Researcher: The binder covers a surface of an RES domain-containing protein where helices, strands and loops present aromatic side chains among polar and charged ones.

The target is: MWHGGRRWNERPAVQPPKQGRYECGPGIYLTNQYERARHKYARGNGVTTLVSMKDNISWLEQKSLPLQVMQDYVRQTRGFRKRDELLADLATSASRLGNDLIPASYLVNLCVYYDVLSGSQGVRLAAWLVEQGIDASLYNVNLEEQWVIVFNPAIIERYRTVPAAEVSLEQYNLPRLNLPFK

The starting 69-residue minibinder is: GKEIDFENGYYGGMTREEYIEFLFIQFKDRAELFLWNVSEEEIRKFVKENVNKQYHDAMKAFMEKFKDR

A model of the two together, with the target as the first chain:
């Protein structure tokens, strides 16, 4: 996977967004397309970093959590705007599914929808997801591009900065991930 | 040092056509996740009406239109 942004002198941490909010959820954003990562590099003094992840990743899209666990997070997290609406939408989802186990991605999508990921709120959500044993999210951007949004930096196994002149044509479009049991 | 430099919580610089495809995939995935009764044609129409919005605002409009409706 590729990262575009500041040089990594050490394994990164999930940080608050520099401006605004996490539009697609909290985390460290990786892409399989070099040009996407390079776009951030070209806008400033950033670099592109080639990132290897470990094999055994717990994916958000493959996890369900009890309704009560997600509602407790919403109740306990200070500064939530739209808390009552979020709690109600979680309950409605459980009722609609006929199941108290709710896809964990639903909570993340509701947080994006209600715009509650500004400042440190996204960092809290990412940390909470790691506590639930969830490491990362996989985003299908189009037929060729995927993003990995990392909540748990420990899944980053190796990384190195790659100058533009050293990027091979094969590395421009790295293979898509195929999740088992998707 | 400084960590990741985000623009709108995702890598920016999509062409309009790339963003249309991105929104379509995100809306379709949510409709399937939440078992909403909405056709691909309705989703494509809604994407075109909202393509000039940032992702957060486009997703908010989509959720408001189709959630529990």
């Amino acid at each position: 996977m590729w990262h575009g942004g500041r040089r990594w002198n050490e394994r990164p941490a999930v940080q608050p967004p520099k401006q605004g909010r996490y539009e697609c959820g909290p985390g460290i954003y990786l892409t399989n397309q070099y040009e996407r990562a390079r776009h951030k590099y070209a806008r400033g003094n950033g670099v592109t970093t080639l990132v290897s992840m470990k094999d055994n990743i717990s994916w958000l899209e493959q996890k369900s959590l009890p309704l009560q666990v997600m509602q407790d997070y919403v109740r306990q997290t200070r500064g939530f705007r739209k808390r009552d609406e979020l709690l109600a939408d979680l309950a409605t989802s459980a009722s609609r599914l006929g199941n108290d186990l709710i896809p964990a991605s639903y909570l993340v999508n509701l947080c994006v929808y209600y715009d509650v990921l500004s400042g440190s709120q996204g960092v809290r959500l990412a940390a909470w997801l790691v506590e639930q044993g969830i490491d990362a999210s996989l985003y299908n951007v189009n037929l060729e591009e995927q993003w990995v949004i990392v909540f748990n930096p420990a899944i980053i196994e190796r990384y190195r900065t790659v100058p533009a002149a050293e990027v091979s044509l094969e590395q421009y479009n790295l293979p898509r991930l195929n999740l088992p049991f998707k | 040092g400084k960590e990741i430099d985000f623009e709108n919580g995702y890598y920016g610089g999509m062409t309009r056509e790339e963003y249309i495809e991105f929104l379509f995939i995100q809306f379709k995935d949510r409709a399937e996740l939440f078992l909403w009764n909405v056709s691909e044609e309705e989703i494509r129409k809604f994407v075109k009406e909202n393509v000039n919005k940032q992702y957060h605002d486009a997703m908010k409009a989509f959720m408001e239109k189709f959630k529990d409706r």

Modeller: Every structure and binding effect here is a model's plausible guess, not a measurement.

Researcher: Binder R30, in helix 1, hydrogen-bonds to target N109 and Y139. Does R30T give the target a stronger partner?

Modeller: Yes, a far stronger predicted partner, and our new incumbent, the base for further substitutions. T30 holds no steady contact, but the binder shifts, bringing its F34 against target S93 and its L35 against R96 and L97. The long arginine probably obstructed that seating.

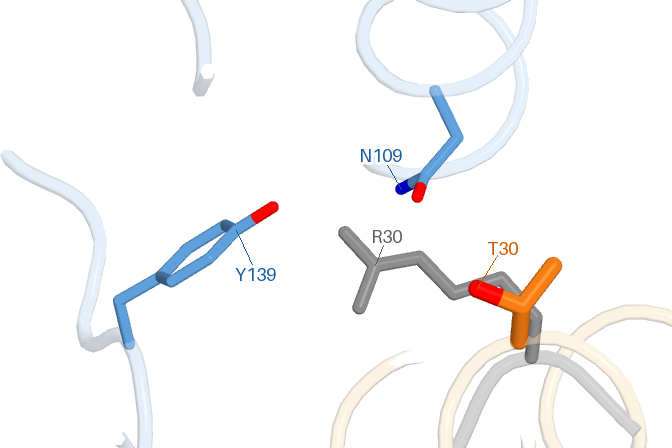
R30T beside target N109 and Y139, with the old side chain gray, the new orange and target residues blue. These views use one predicted model apiece and draw its polar contacts as dashes; the discussion ignores those that don't recur across predictions.

Researcher: In helix 1, Q26 touches target Y139 and hydrogen-bonds to N140's backbone. Does Q26K undermine the incumbent?

Modeller: Yes, predicted binding weakens. Lysine keeps target Y139 but bonds to N109 instead, and the shifted binder loses packing on V141 and N140. Glutamine may anchor the helix there.

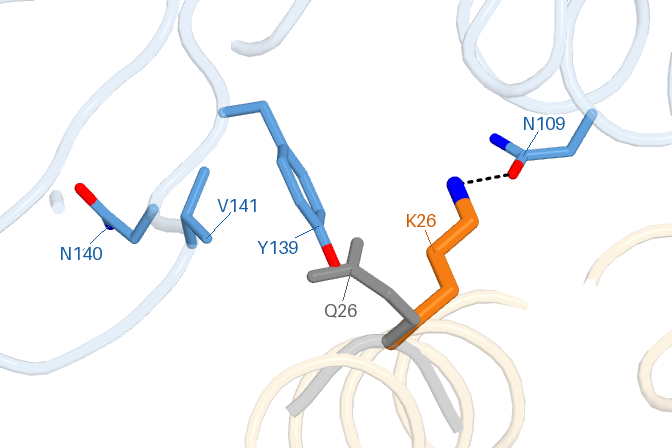
Q26K with target N109, Y139, N140 and V141.

Researcher: Further along, L33 rests on target P103, S105 and Y106. Does L33Y lose or gain affinity?

Modeller: It loses much of its predicted affinity. No reliable pose emerges, so I can only infer that tyrosine is too bulky here.

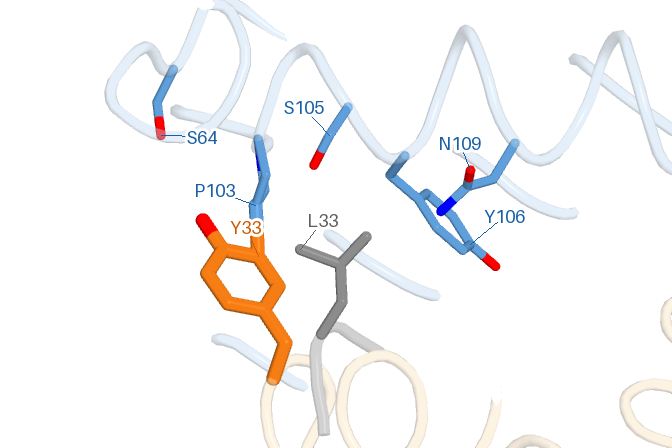
L33Y with target P103, S105 and Y106.

Researcher: The backbone of loop residue G13 hydrogen-bonds to target R36. Would G13D make a stronger partner?

Modeller: No, a weaker one, as modelled. Aspartate keeps that bond and adds a hydrogen bond to target H39 and a salt bridge to R43. These gains don't explain the decline; the pose shifts, and perhaps the loop needs glycine's flexibility.

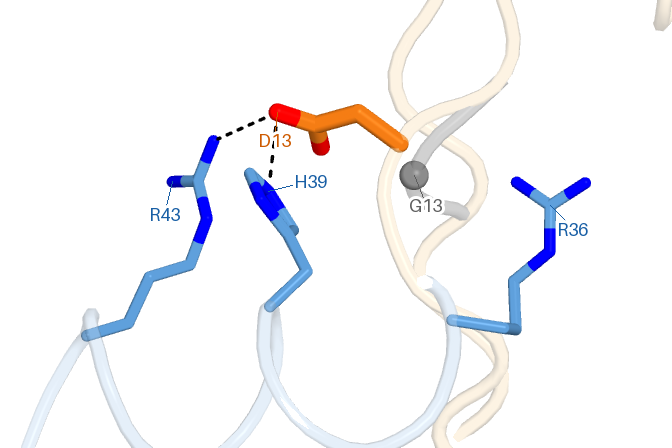
G13D with target R36, H39 and R43.

Researcher: Loop residue M14 touches target W147, F22 in helix 1 touches target V141 and W147, and terminal R69's backbone bonds to target R96. Do M14E, F22V and R69Y together undermine binding?

Modeller: Yes, severely in the prediction, which cannot place this mutant reliably. Reduced nonpolar cover over target W147 could be responsible, but no substitution is isolated.

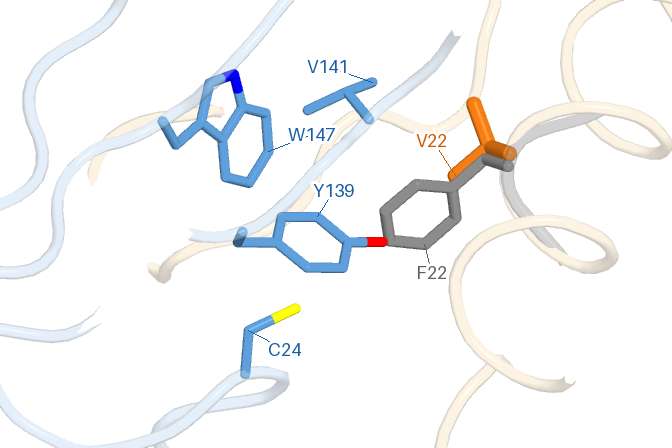
F22V with target Y139, V141 and W147.

Researcher: Y55, in helix 3, lies against target E23 and C24. Does affinity fall or rise with Y55K?

Modeller: Predicted affinity falls sharply. Lysine bonds to target E23's backbone but leaves C24, and the binder moves, losing backbone bonds to target R96 while gaining another. The flat ring probably steadies the pose.

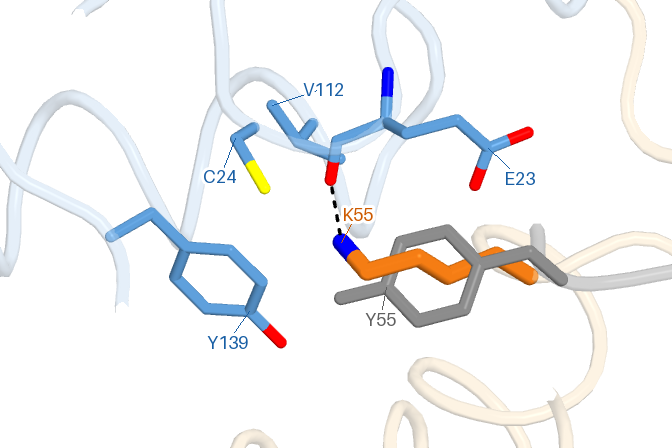
Y55K with target E23 and C24.

Researcher: F34, in helix 1, nestles among target S93, Y106, N109 and L110. Is the F34E mutant a stronger partner?

Modeller: No, it is predicted to be weaker. Glutamate hydrogen-bonds to target S93 and still touches Y106, but gives up N109 and L110. This partly nonpolar site likely buries a ring more readily than a charge.

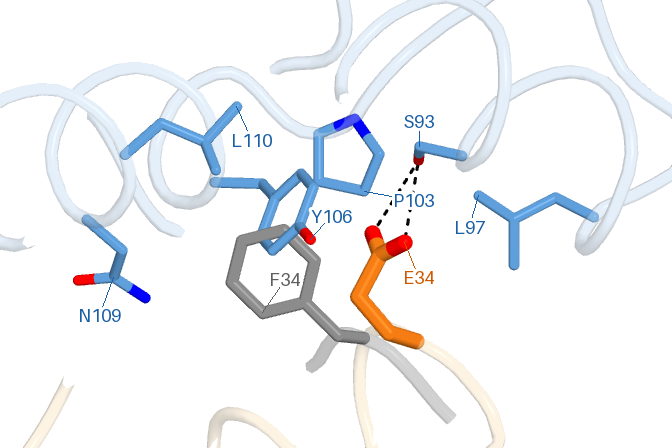
F34E with target S93, Y106, N109 and L110.

Researcher: M63, in helix 3, leans on target Y113. Does M63N undermine what the incumbent does well?

Modeller: Yes, modelled binding suffers greatly. Asparagine still touches target Y113, so contacts alone don't explain it. A short polar amide may cover that ring poorly.

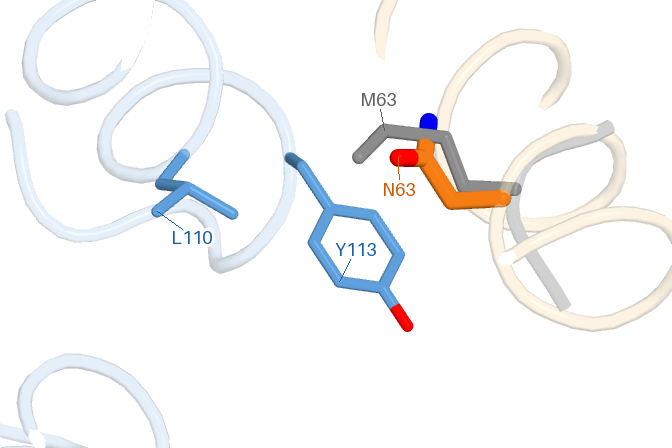
M63N with target L110 and Y113.

Researcher: Loop residue G12 only grazes target R36. Does G12L lose or gain affinity?

Modeller: It gains predicted affinity and becomes the incumbent. Leucine meets target E23, while its backbone hydrogen-bonds to Y41. Elsewhere, binder Q54 bonds to target R21. The added side chain plausibly fills space that glycine left empty.

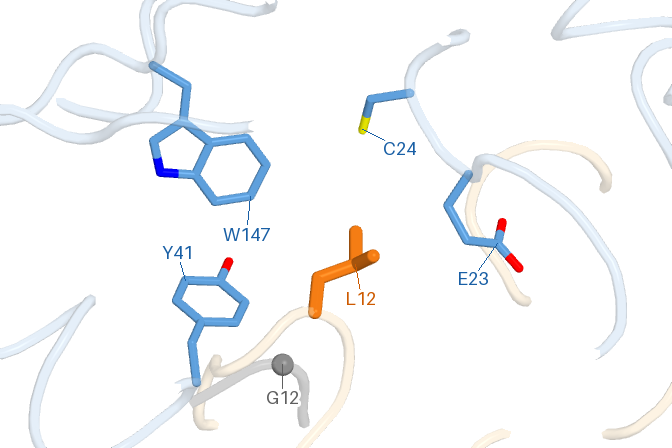
G12L with target E23 and Y41.

Researcher: Loop residue W36 brushes target R96. In helix 3, M59 touches target Y113, while binder E64 has no lasting contact. Do W36F, M59F and E64D together make a stronger partner?

Modeller: Yes, a stronger one by prediction, so all three carry forward. F36 still only brushes target R96, F59 spreads across target N109, V112 and Y113, and D64 hydrogen-bonds to that tyrosine. Fuller packing around it may help, though no single substitution can take the credit.

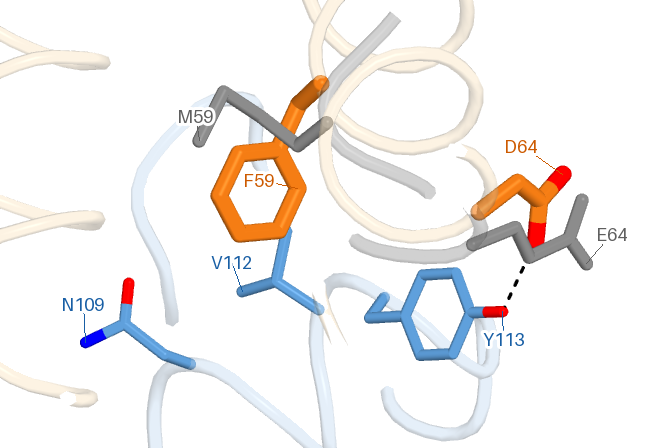
M59F and E64D with target N109, V112 and Y113.

Researcher: Loop residue Y11 skims target E23, and I25 in helix 1 touches target N140 and N142. In the binder's tail, K67 forms a salt bridge with target D89 and contacts R96 and Y113. Do Y11R, I25Y and K67D undermine the incumbent?

Modeller: Yes, computed binding weakens. R11 finds no steady partner, Y25 lies on target V141, N142 and L143, and D67 sits near target D89. Repulsion between those acids may contribute, despite new salt bridges from the shifted tail, but the three effects cannot be separated.

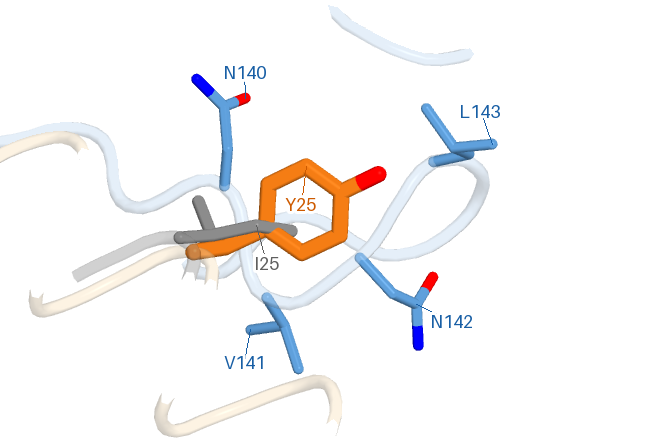
I25Y with target N140, V141, N142 and L143.

Researcher: Loop residue Y10 scarcely reaches target H39, F22 covers target V141 and W147, and F34 occupies its site by target Y106 and L110. Do Y10R, F22I and F34Y lower or raise affinity?

Modeller: They lower expected affinity greatly, leaving no trustworthy pose. Removing one ring or burying a hydroxyl on another might disrupt packing, but individual blame is uncertain.

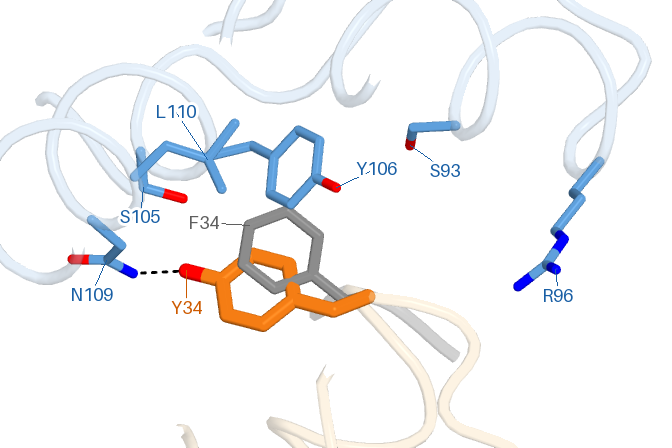
F34Y with target S93, Y106, N109 and L110.

Researcher: E21, in helix 1, rests against target N142. Does E21A offer a stronger partner?

Modeller: No, a far weaker one in the model. Alanine loses that contact, the pose shifts, and binder Y55 leaves target C24. The longer side chain may brace the binder's orientation.

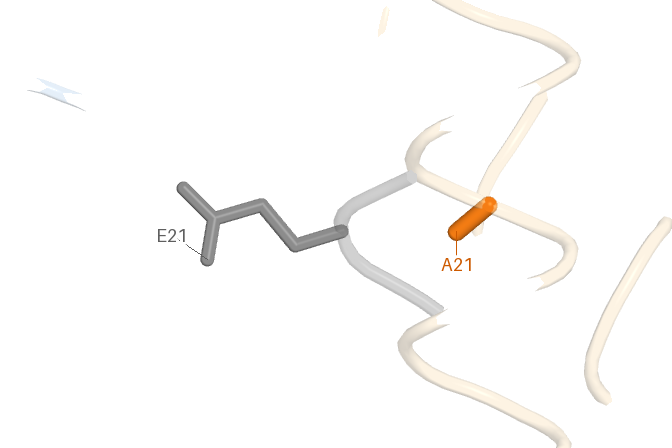
E21A, with the old binder laid onto the new pose and no target residue close enough to draw.

Researcher: E18, also in helix 1, lightly touches target R36. Does E18Y undermine binding?

Modeller: No, it is predicted to keep pace, and the incumbent stays. Tyrosine only skims target R36 and N142, although binder L12 loses target E23. This position seems peripheral enough to accept either residue.

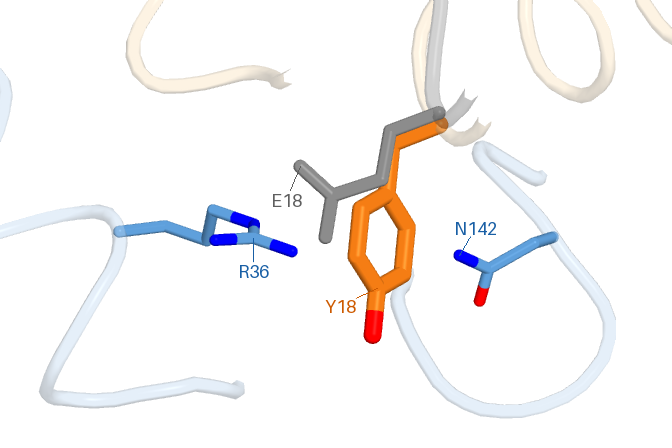
E18Y with target R36 and N142.

Researcher: Returning to binder M63, against target Y113, does M63Y lose or gain affinity?

Modeller: It loses predicted affinity heavily. Tyrosine reaches target L110 as well as Y113, but binder F34 loses target L110 and binder F59 loses target V112. The ring probably crowds its neighbours. Taken with M63N, this suggests a need for a flexible, nonpolar side chain.

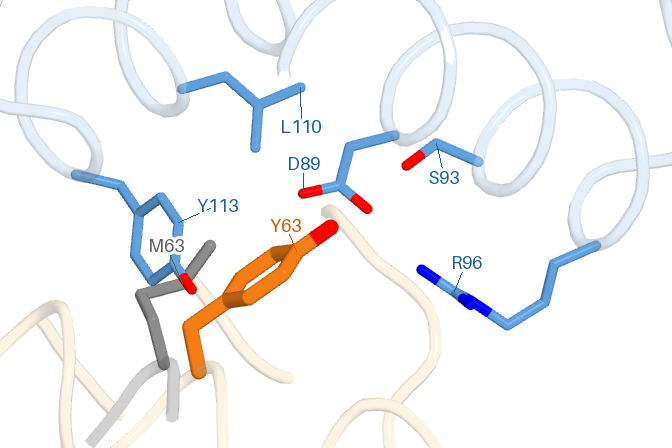
M63Y with target L110 and Y113.

Researcher: Which design ranks best overall?

Modeller: The mutant carrying G12L, R30T, W36F, M59F and E64D, with a confidently modelled interface and far better predicted binding than the start.

Its sequence is: GKEIDFENGYYLGMTREEYIEFLFIQFKDTAELFLFNVSEEEIRKFVKENVNKQYHDAFKAFMDKFKDR

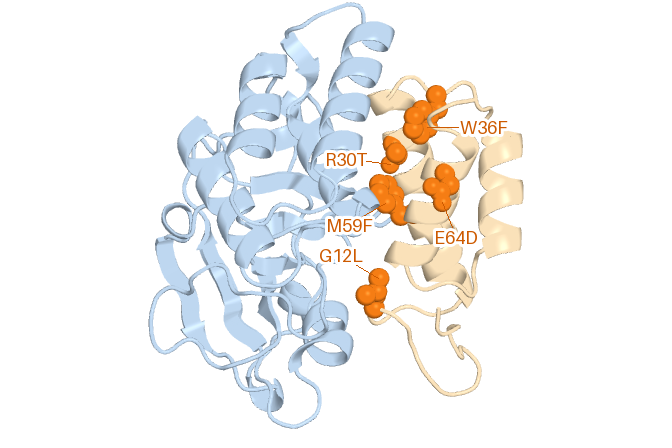
The final complex, target pale blue and binder pale orange, with side chains that differ from the start as orange spheres.

Researcher: What does this target want from a binder?

Modeller: The predictions favor closely fitted nonpolar packing: binder L33 and F34 around target Y106, binder M63 on target Y113, and binder L12 and Y55 by target E23. Binder F22 on target W147, F59 and D64 by target Y113, and K67 opposite target D89 also fit, though their support comes from combined substitutions. Elsewhere in the binder, they favor small T30, flexible G13, and polar E21 and Q26 reaching toward target N142 and N140.

They argue against tyrosine at binder positions 33 or 63, shortening 21 or 63, and the charges tried at 13, 26, 34 and 55, even though those charges bring new hydrogen bonds.